# Nanobody changes at the helix-and-strand face of ribosome-binding factor A

## The site and the starting binder

The residue to notice on this target is a glutamate: it is the only acid among the strand residues of the site, and two arginines sit in the strands with it. The target is ribosome-binding factor A from Candidatus Jorgensenbacteria, possibly one domain of it; the family is known for helping the small ribosomal subunit mature.

Target sequence: MRSHHNEKLASVIEHELNLILVRDFNFGGAIVTILDATVSKDNLKARVRLGIIPYIKEVEAFMEIKKREREIRHKILKNTRLRAVPKLFFEIVQEQKTETA

Starting nanobody sequence: QVQLQESGGGLVQAGGSLRLSCTVSGRISSRSENGWFRQAAGKGREFVAAMIWRSNDAYHTDSVKGRFTISKDSAKNTMYLQMNSLKPEDTAVYYCAHIVRSRRGGSYNLEFNWGQGTQVTVSS

Backbone model:
């Protein structure tokens, strides 16, 4: 039961987060894509993996999203039937680079 | 675990110029980025510019593009922000930052180490 609910919860979060990022953010020409969302067993934390293109916009876009995390959770709560929204932890899936250490 | 020291802030008239400096102490990984952020009164901290330490790759937020230039002096472990054609809306506390990518499998989080900040005030 909880495993199935966690998958549904993640799907609701992912869908609504997509709408929020399109509607309420300006990324200055960067493309921000939600690659997946997963919710912890206790429903308290959600891991959201992002793709951000181009690479040079990653820091700016990530900072903008992270600093508005609480606002995002309030909007998800308002715009869905969820009774609670887990804390969102954002990560970036790294694009290929010509040079890494 | 680097330490950052900013200098060069001050009061300047609109249209003027300032050059901010950030001296980085400690070991700097070639994979790390260093940058400038700013925070106006009552607002959140926003990105201004950053560069990858190993390369000359630099990037600037759109509102400062063409006016601000980030650069470095590797021999002095110092990063600069040249600010030209300053506007009153550029008024803020400017922070330099060391930006580290902490990996988790195929993804990463960004971690920021901040300097203490330097005030830039642009009068009209």
């Amino acid at each position: 039961m909880r495993s199935h609910h966690n998958e549904k919860l993640a799907s609701v979060i992912e869908h609504e987060l997509n709408l929020i990022l399109v509607r309420d953010f300006n990324f200055g020409g960067a493309i921000v894509t939600i690659l997946d969302a997963t919710v912890s067993k206790d429903n308290l934390k959600a891991r959201v993996r992002l793709g951000i293109i181009p690479y040079i916009k990653e820091v700016e876009a990530f900072m903008e999203i992270k600093k508005r995390e609480r606002e995002i959770r309030h909007k998800i709560l308002k715009n869905t039937r969820l009774r609670a929204v887990p804390k969102l932890f954002f990560e970036i899936v790294q694009e290929q680079k010509t040079e890494t250490a | 675990q680097v330490q950052l020291q900013e200098s060069g802030g001050g009061l300047v008239q609109a249209g003027g110029s300032l050059r901010l400096s950030c001296t980085v102490s400690g070991r700097i990984s070639s994979r790390s980025e260093n940058g400038w952020f700013r925070q106006a009164a009552g607002k959140g901290r926003e990105f201004v510019a950053a560069m990858i330490w190993r390369s000359n790759d630099a990037y600037h937020t759109d509102s400062v593009k063409g006016r601000f230039t980030i650069s470095k002096d590797s021999a002095k472990n110092t990063m600069y922000l040249q600010m030209n054609s300053l506007k009153p809306e550029d008024t803020a506390v400017y922070y330099c930052a060391h930006i580290v990518r902490s990996r988790r499998g195929g993804s990463y989080n960004l971690e920021f180490n901040w300097g203490q900040g330097t005030q830039v005030t642009v009068s009209s």

Numbering runs sequentially along each chain, not by an antibody scheme. The glutamate is Glu91, and the arginines are Arg47 and Arg49. Strand residues Phe90, Ile92 and Val93 add greasy surface. Beside them, a helix offers Tyr55, Ile56, Val59, Phe62 and Met63, mixed with the charged residues Lys57, Glu58, Glu60, Lys66 and Lys67.

The starting binder laid CDR3 across both elements. Its Tyr108 bonded to target Glu58 and packed against Ile92 and Gln94, while Leu110 covered Val59, Phe62 and Ile92. CDR2 and the framework met the helix.

Nothing here was measured in a lab: the structures are predicted, and each effect was called from a structure prediction model's interface score. Each variant below was built on the incumbent, the best design so far.

## CDR3 across the helix and strand

The first variant combined I52P in CDR2 with Y108W and L110Y in CDR3. For it, predicted affinity for the target fell relative to the incumbent, the starting design. Ile52 had packed on target Tyr55, and Pro52 made no steady contact. Trp108 kept the backbone pairing with Ile92 and packed there, but lost Tyr108's hydrogen bond to Glu58 and its packing on Gln94. Tyr110 kept Leu110's greasy contacts and added a hydrogen bond to Glu58. Binder Arg101 also lost its salt bridge with Glu58. With three changes together, none can be singled out.

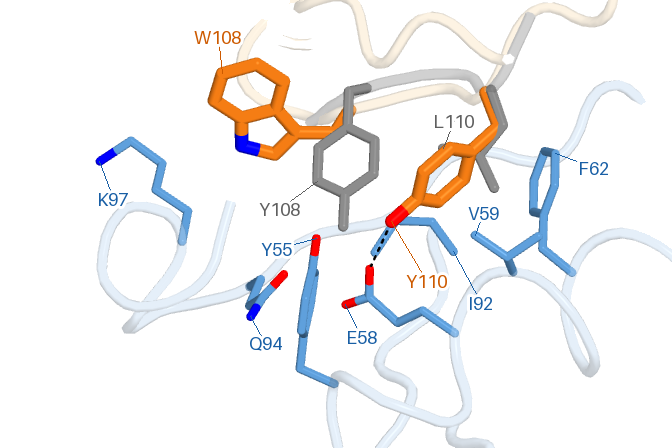
Close-up of Y108W and L110Y, with old side chains gray, new ones orange and target residues such as Glu58, Phe62 and Ile92 blue. Each close-up shows one of several predicted models, with close polar atoms joined by dashes; the text goes by what most predictions agree on, which may be fewer bonds.

Next came R54S + S107A + F112H, spanning CDR2 and CDR3. Recognition of the target was predicted to be much poorer than in the incumbent. Arg54 had made no steady contact, Ser107 had hydrogen-bonded to target Arg47 and Glu91, and Phe112 had packed on Val59 and Met63. The model did not place this variant reliably, so its new contacts cannot be read. Ala107 has no hydroxyl to offer those charged partners, which may have contributed, but the three changes were never separated.

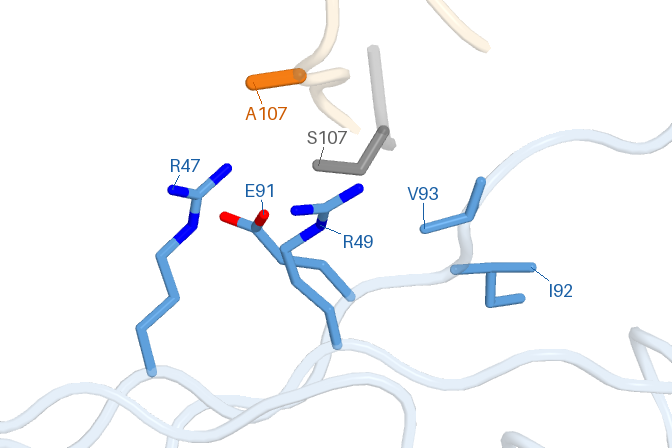
Close-up of S107A, laid onto the earlier design's pose, near target residues Arg47, Glu91 and Val93.

Y108Q tested the central CDR3 tyrosine alone. Carrying it, the binder formed a predicted interaction weaker than the incumbent's. Gln108 kept the backbone pairing with Ile92 and gained a hydrogen bond to Gln94, but gave up the bond to Glu58 and the packing on Ile92. A likely reason is that a polar amide is a poorer partner for Ile92 than an aromatic ring.

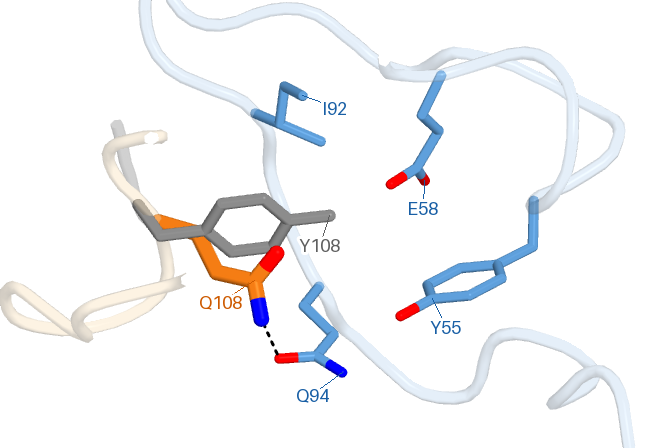
Close-up of Y108Q with target residues Glu58, Ile92 and Gln94.

Y108L put a purely greasy side chain in the same place. For this variant, predicted affinity fell far below the incumbent's. Its placement was too uncertain for contacts to be compared. What leucine certainly lacks is the hydroxyl and the ring that let Tyr108 serve Glu58 and Ile92 together, and that loss may be the cause.

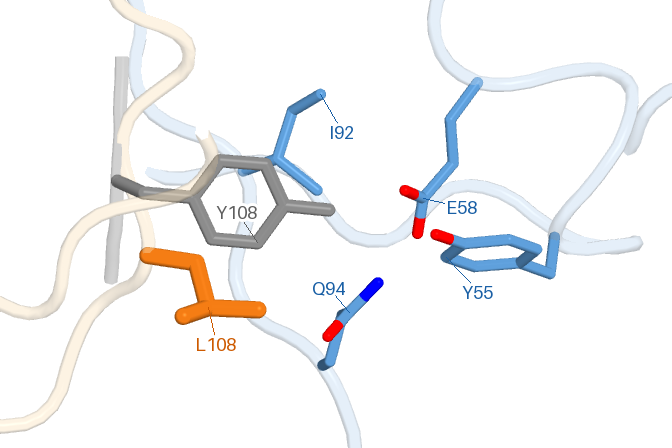
Close-up of Y108L with target residues Glu58, Ile92 and Gln94.

Y108N made the side chain short and polar. Recognition of the target was predicted to be much poorer than in the incumbent. Again no trustworthy pose emerged, so only the starting contacts are known: Tyr108 to Glu58, Ile92 and Gln94. Asparagine is smaller and has no ring, so it probably covered Ile92 less well.

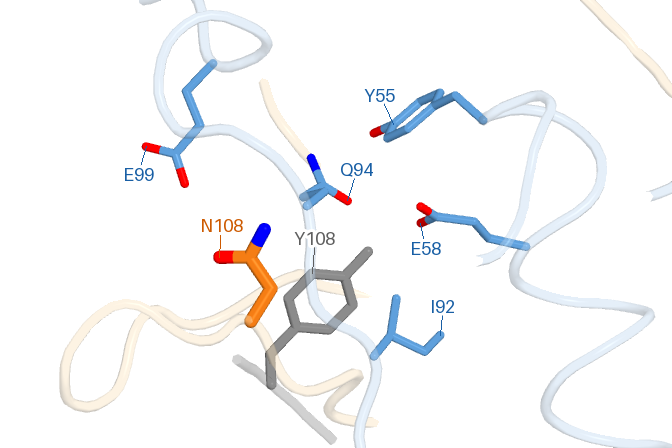
Close-up of Y108N with target residues Glu58, Ile92 and Gln94.

Y59F + S107K + Y108F joined one CDR2 change to two in CDR3. Carrying them, the binder formed a predicted interaction far weaker than the incumbent's. In the incumbent, Tyr59 packed on target Ile56, Ser107 bonded to Arg47 and Glu91, and Tyr108 held its usual place. The variant's own contacts could not be resolved. Phe108 keeps the ring but not the hydroxyl, and Lys107 brings positive charge towards the target's arginines; either could have hurt, and this variant cannot say which.

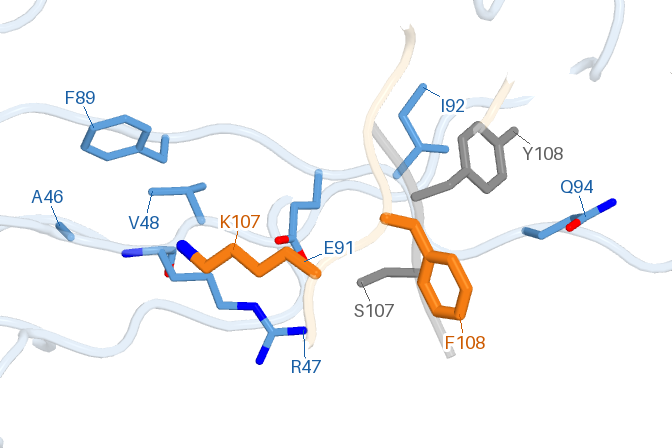
Close-up of S107K and Y108F, laid onto the earlier design's pose, near target residues Arg47, Glu91 and Ile92.

## CDR2 beside the helix

Y59R replaced the CDR2 tyrosine with a positive charge. For this variant, predicted affinity for the target fell relative to the incumbent. Arg59 still packed on Ile56, and it added a hydrogen bond to that residue's backbone and a salt bridge with Glu60. Nearby, however, binder Thr61 lost its hydrogen bond to Glu60 and Phe47 lost its packing on Val59. The new salt bridge may simply have displaced contacts that were already useful.

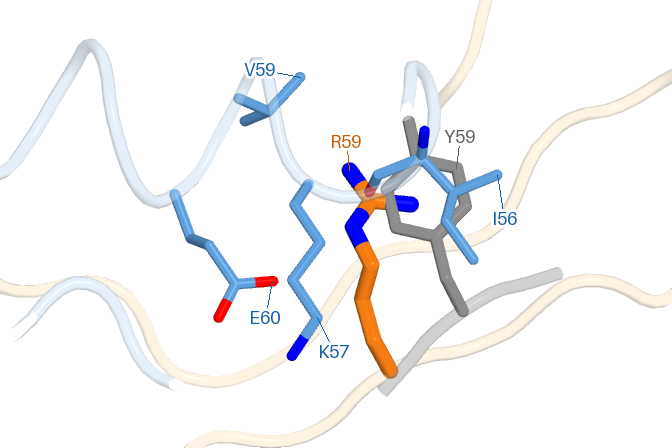
Close-up of Y59R with target residues Ile56, Val59 and Glu60.

Y59F + S107Y + F112Y changed CDR2 and CDR3 at once. Recognition of the target was predicted to be much poorer than in the incumbent. The positions had been packing on Ile56, bonding to Arg47 and Glu91, and packing on Val59 and Met63, respectively. The variant had no dependable pose. Tyr107 is far bulkier than serine and may have crowded the strand, though the other two changes remain equally open to blame.

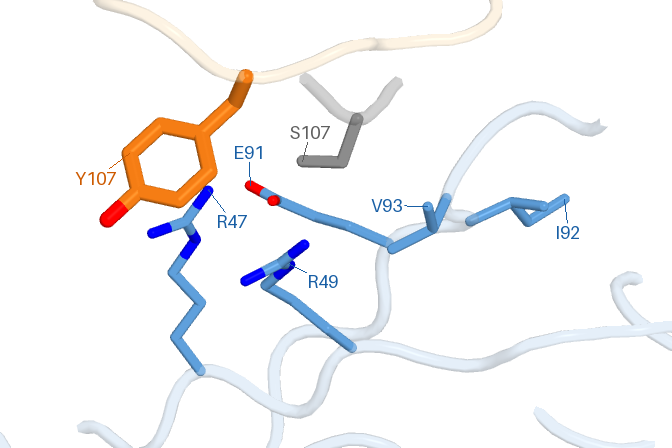
Close-up of S107Y, laid onto the earlier design's pose, near target residues Arg47, Arg49 and Glu91.

## CDR1 at Tyr55

E33Q swapped an acid in CDR1 for its neutral amide. Carrying it, the binder formed a predicted interaction stronger than the incumbent's, and the change was carried forward. Glu33 had only grazed target Tyr55 and Val59. Gln33 packed on both and hydrogen-bonded to the backbone of Tyr55. Binder Arg31 gained a backbone hydrogen bond to Tyr55, while Ser107 lost packing on Val93 and Trp114 lost packing on Met63. An uncharged amide probably sits more easily than a carboxylate against this partly greasy patch.

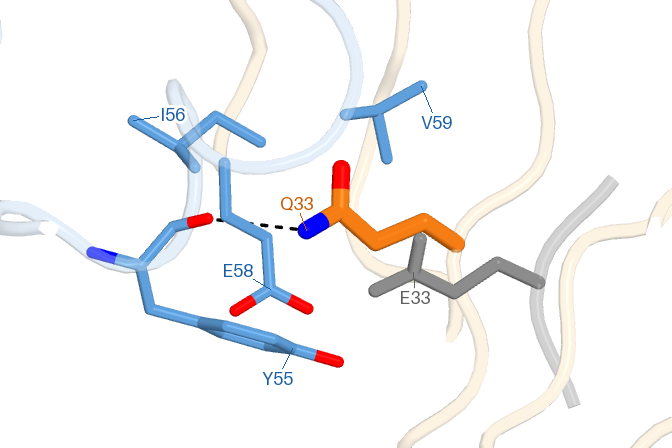
Close-up of E33Q with target residues Tyr55 and Val59.

## The far side of CDR3

N109F put a large aromatic beside target Phe62. For this variant, predicted affinity fell relative to the incumbent, now the E33Q design. Asn109 had packed on Phe62 and hydrogen-bonded to Lys66. Phe109 lost that bond and only skimmed Phe62 and Phe90. Elsewhere, Gln33 stopped packing on Tyr55 and Ser107 on Glu91. The ring may have been too bulky to settle here.

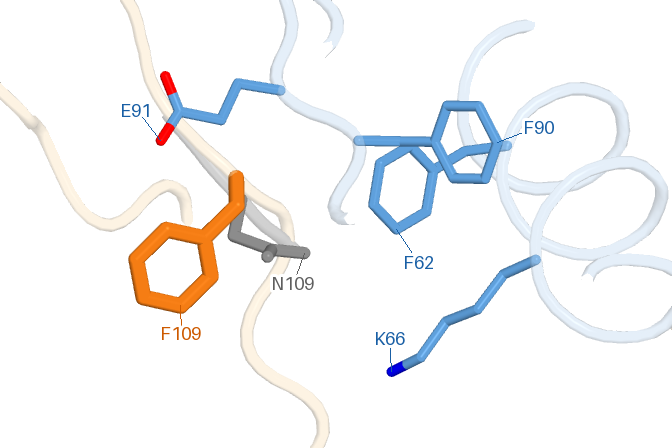
Close-up of N109F with target residues Phe62, Lys66 and Phe90.

N109T tried a smaller side chain at the same position. Recognition of the target was predicted to improve over the incumbent, and Thr109 was kept. The contacts do not explain this well: Thr109 also lost the hydrogen bond to Lys66 and touched Phe62 and Phe90 only lightly, and Gln33 lost its contacts with Tyr55. In return, binder Arg104 packed on Glu91 and Trp114 on Met63. Compact size is one plausible advantage over phenylalanine, and the Lys66 bond was evidently not essential to the prediction.

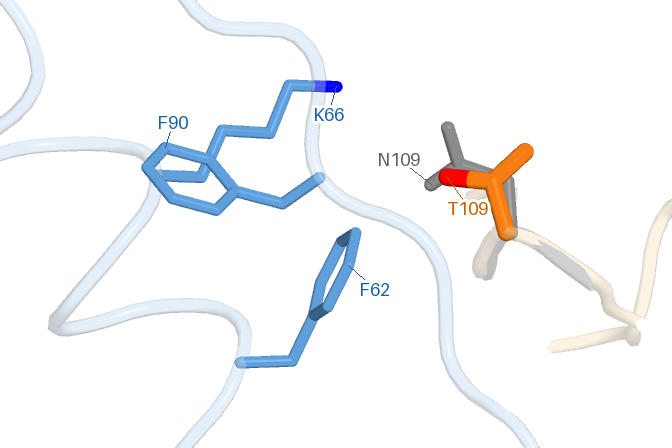
Close-up of N109T with target residues Phe62, Lys66 and Phe90.

G106Y placed a large side chain where there had been none. Carrying it, the binder formed a predicted interaction that matched the incumbent's, so the incumbent stood. Gly106 had lightly touched Val93; Tyr106 did little more, brushing Arg49 and Val93, while neighbouring Ser107 lost its hydrogen bond to Arg47. The added ring apparently found too little surface to matter.

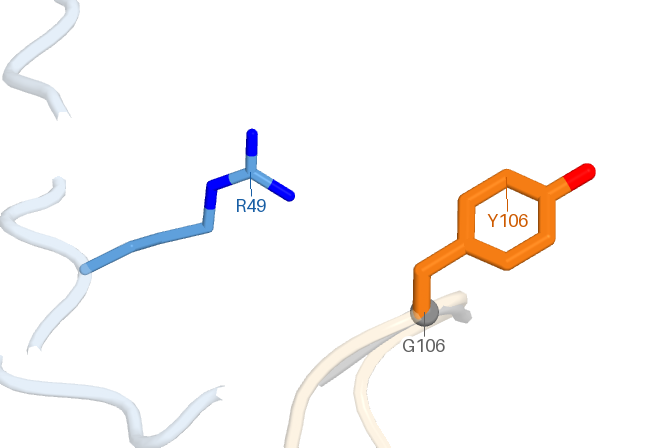
Close-up of G106Y with target residue Arg49.

F112P removed an aromatic near the end of CDR3. For this variant, predicted affinity for the target rose relative to the incumbent, and Pro112 was carried forward. Phe112 had packed on Val59 and Met63; Pro112 kept only Met63. Binder Phe37 took up packing on Val59, Gln33 returned to Tyr55, and Arg101 gained a hydrogen bond to Tyr55. Arg104 and Trp114 lost their packing on Glu91 and Met63. Proline restricts the backbone, which may have helped hold the loop in a suitable shape.

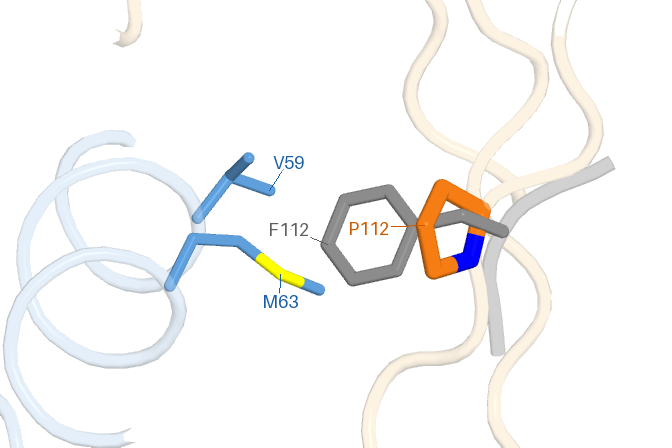
Close-up of F112P with target residues Val59 and Met63.

G106Y was then repeated on the incumbent carrying Pro112. Recognition of the target was predicted to equal the incumbent's, and Gly106 stayed. Tyr106 again only grazed Val93. Ser107 again lost its bond to Arg47, while Arg104 regained packing on Glu91. The tyrosine still seemed to lack a firm partner.

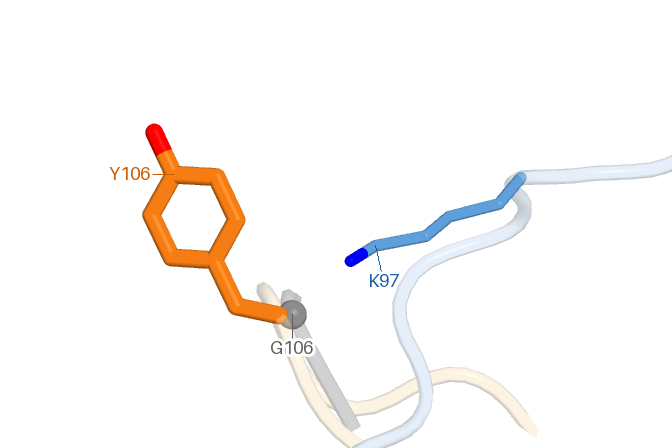
Close-up of G106Y with target residue Lys97.

## CDR3 charges and the central tyrosine

R101K kept the positive charge but changed the group carrying it. The binder's predicted interaction with the target matched the incumbent's, and Arg101 was retained. Arg101 had bonded to Tyr55 and Gln94, packed on Tyr55 and formed a salt bridge with Glu58. Lys101 kept only the Tyr55 contacts. That suggests the Tyr55 contacts were enough to hold the prediction steady.

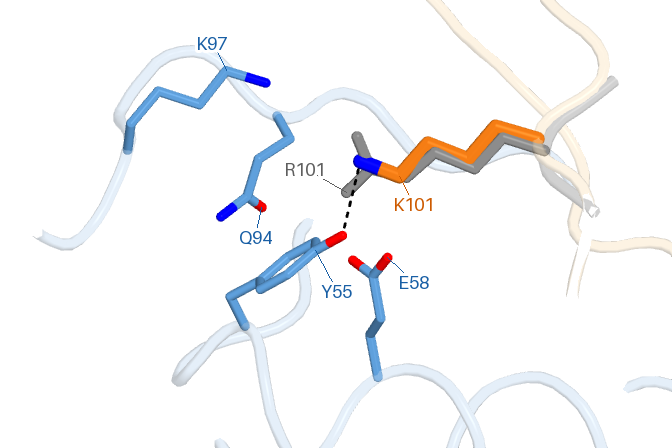
Close-up of R101K with target residues Tyr55, Glu58 and Gln94.

S107K tested lysine alone opposite the strands. For this variant, predicted affinity fell far below the incumbent's. Ser107 had hydrogen-bonded to Arg47 and Glu91 and packed on Glu91. Lys107 lost all of that, packing on Val93 and on Arg49, whose positive charge it shares. Repulsion between those like charges is the likely reason.

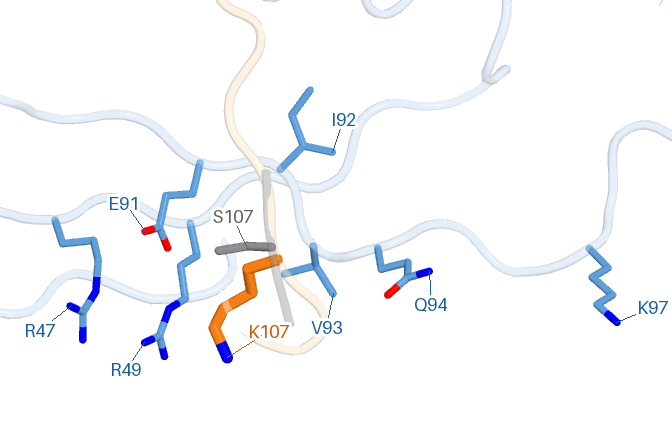
Close-up of S107K with target residues Arg47, Arg49 and Glu91.

Y108R returned to the central tyrosine, this time with a charge. Recognition of the target was predicted to be much poorer than in the incumbent. The backbone pairing with Ile92 survived, but the side chain's bond to Glu58 and its packing on Glu58, Ile92 and Gln94 all vanished. A new salt bridge between binder Arg54 and target Glu99 did not make up for it. A charged, flexible side chain is probably a poor substitute for a ring against Ile92.

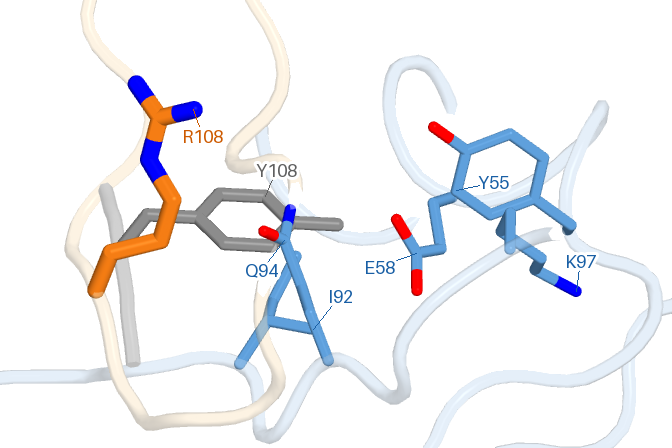
Close-up of Y108R with target residues Glu58, Ile92 and Gln94.

## The CDR3 stretch along the strands

R103Y + G106Y + S107T changed three CDR3 positions together. Carrying them, the binder formed a predicted interaction stronger than the incumbent's, and all three were carried forward. Arg103 had made no steady contact; Tyr103 packed on Gln94. Tyr106 now hydrogen-bonded to Arg49, packed on Arg49 and Val93, and paired through its backbone with Gln94. Thr107 kept the bond to Glu91, lost the one to Arg47, and packed on Arg49, Glu91, Ile92 and Val93. Since G106Y alone had twice left the prediction level, the gain probably needed at least one of the other changes, but neither was tested alone.

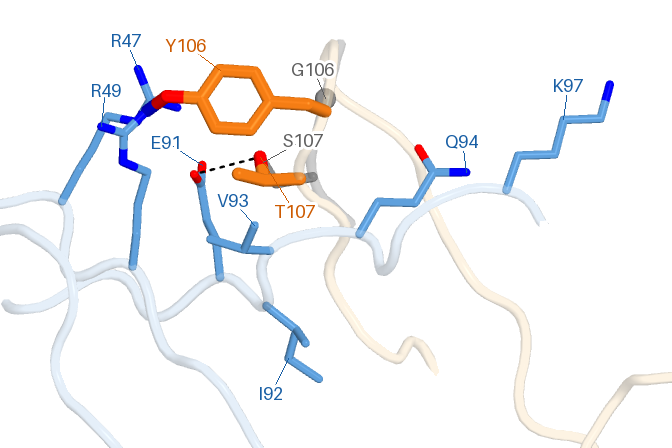
Close-up of G106Y and S107T with target residues Arg49, Glu91, Val93 and Gln94.

## CDR2 again, at Lys57 and Glu60

Y59E gave the CDR2 position a negative charge. For this variant, predicted affinity stayed level with the incumbent, so Tyr59 remained. Tyr59 had packed on Ile56, Lys57 and Glu60. Glu59 kept the first two and formed a salt bridge with Lys57, but came close to the like charge of Glu60. Those two effects may have cancelled out.

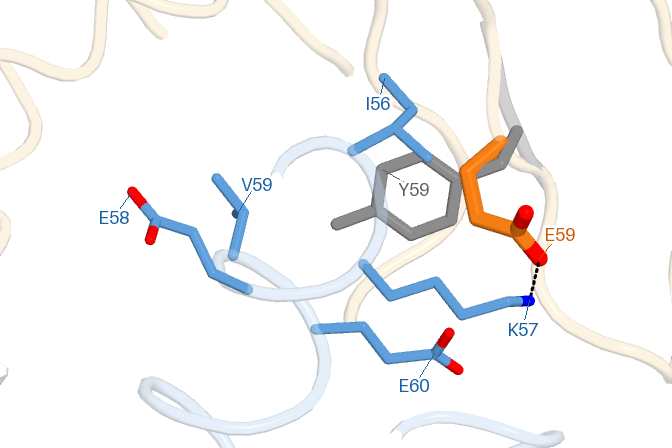
Close-up of Y59E with target residues Ile56, Lys57 and Glu60.

The best design overall was therefore the incumbent carrying E33Q, R103Y, G106Y, S107T, N109T and F112P. Its predicted affinity was far above the starting design's, and the model was confident of its interface.

Final nanobody sequence: QVQLQESGGGLVQAGGSLRLSCTVSGRISSRSQNGWFRQAAGKGREFVAAMIWRSNDAYHTDSVKGRFTISKDSAKNTMYLQMNSLKPEDTAVYYCAHIVRSYRGYTYTLEPNWGQGTQVTVSS

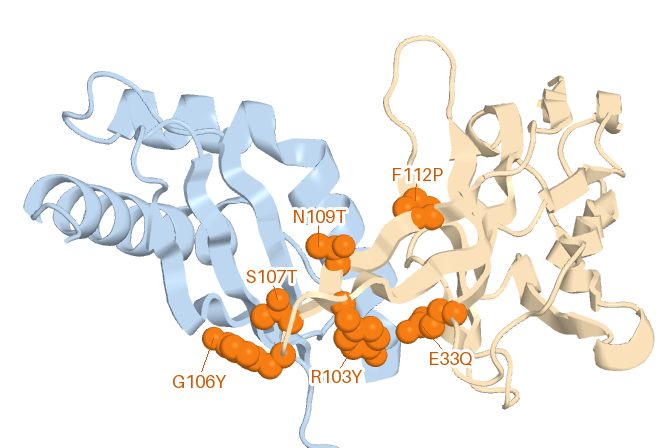
The whole final complex, with the target pale blue, the binder pale orange and the side chains that differ from the start shown as orange spheres.

## What this target wants from a binder

The predictions favor a tyrosine at binder position 108 above all. It joins a hydrogen bond to Glu58 with packing on Ile92 and Gln94. Glutamine, leucine, asparagine and arginine all lowered the prediction when tested alone; tryptophan and phenylalanine appeared only in weaker combinations.

Opposite Arg47, Arg49 and Glu91, position 107 should be small and able to hydrogen-bond. Serine served, and threonine was part of a favorable trio. Lysine is the clearest thing to avoid there. Tyrosines at 103 and 106 look useful alongside Thr107, though their separate worth is unsettled.

Near Phe62, position 109 favors compact threonine over asparagine, and asparagine over phenylalanine. Proline is preferred to phenylalanine at 112, where packing on Met63 remains. At Tyr55, a neutral glutamine at 33 is favored over glutamate, and position 101 tolerates either arginine or lysine.

Beside the helix, position 59 accepts tyrosine or glutamate, but arginine was predicted to be worse despite its salt bridge with Glu60. Greasy residues at 37, 47, 99 and 110 cover Val59 and its neighbours in the final model. The first three were never varied, and Leu110 changed only within a weaker combination, so keeping them is a sensible default rather than a tested rule.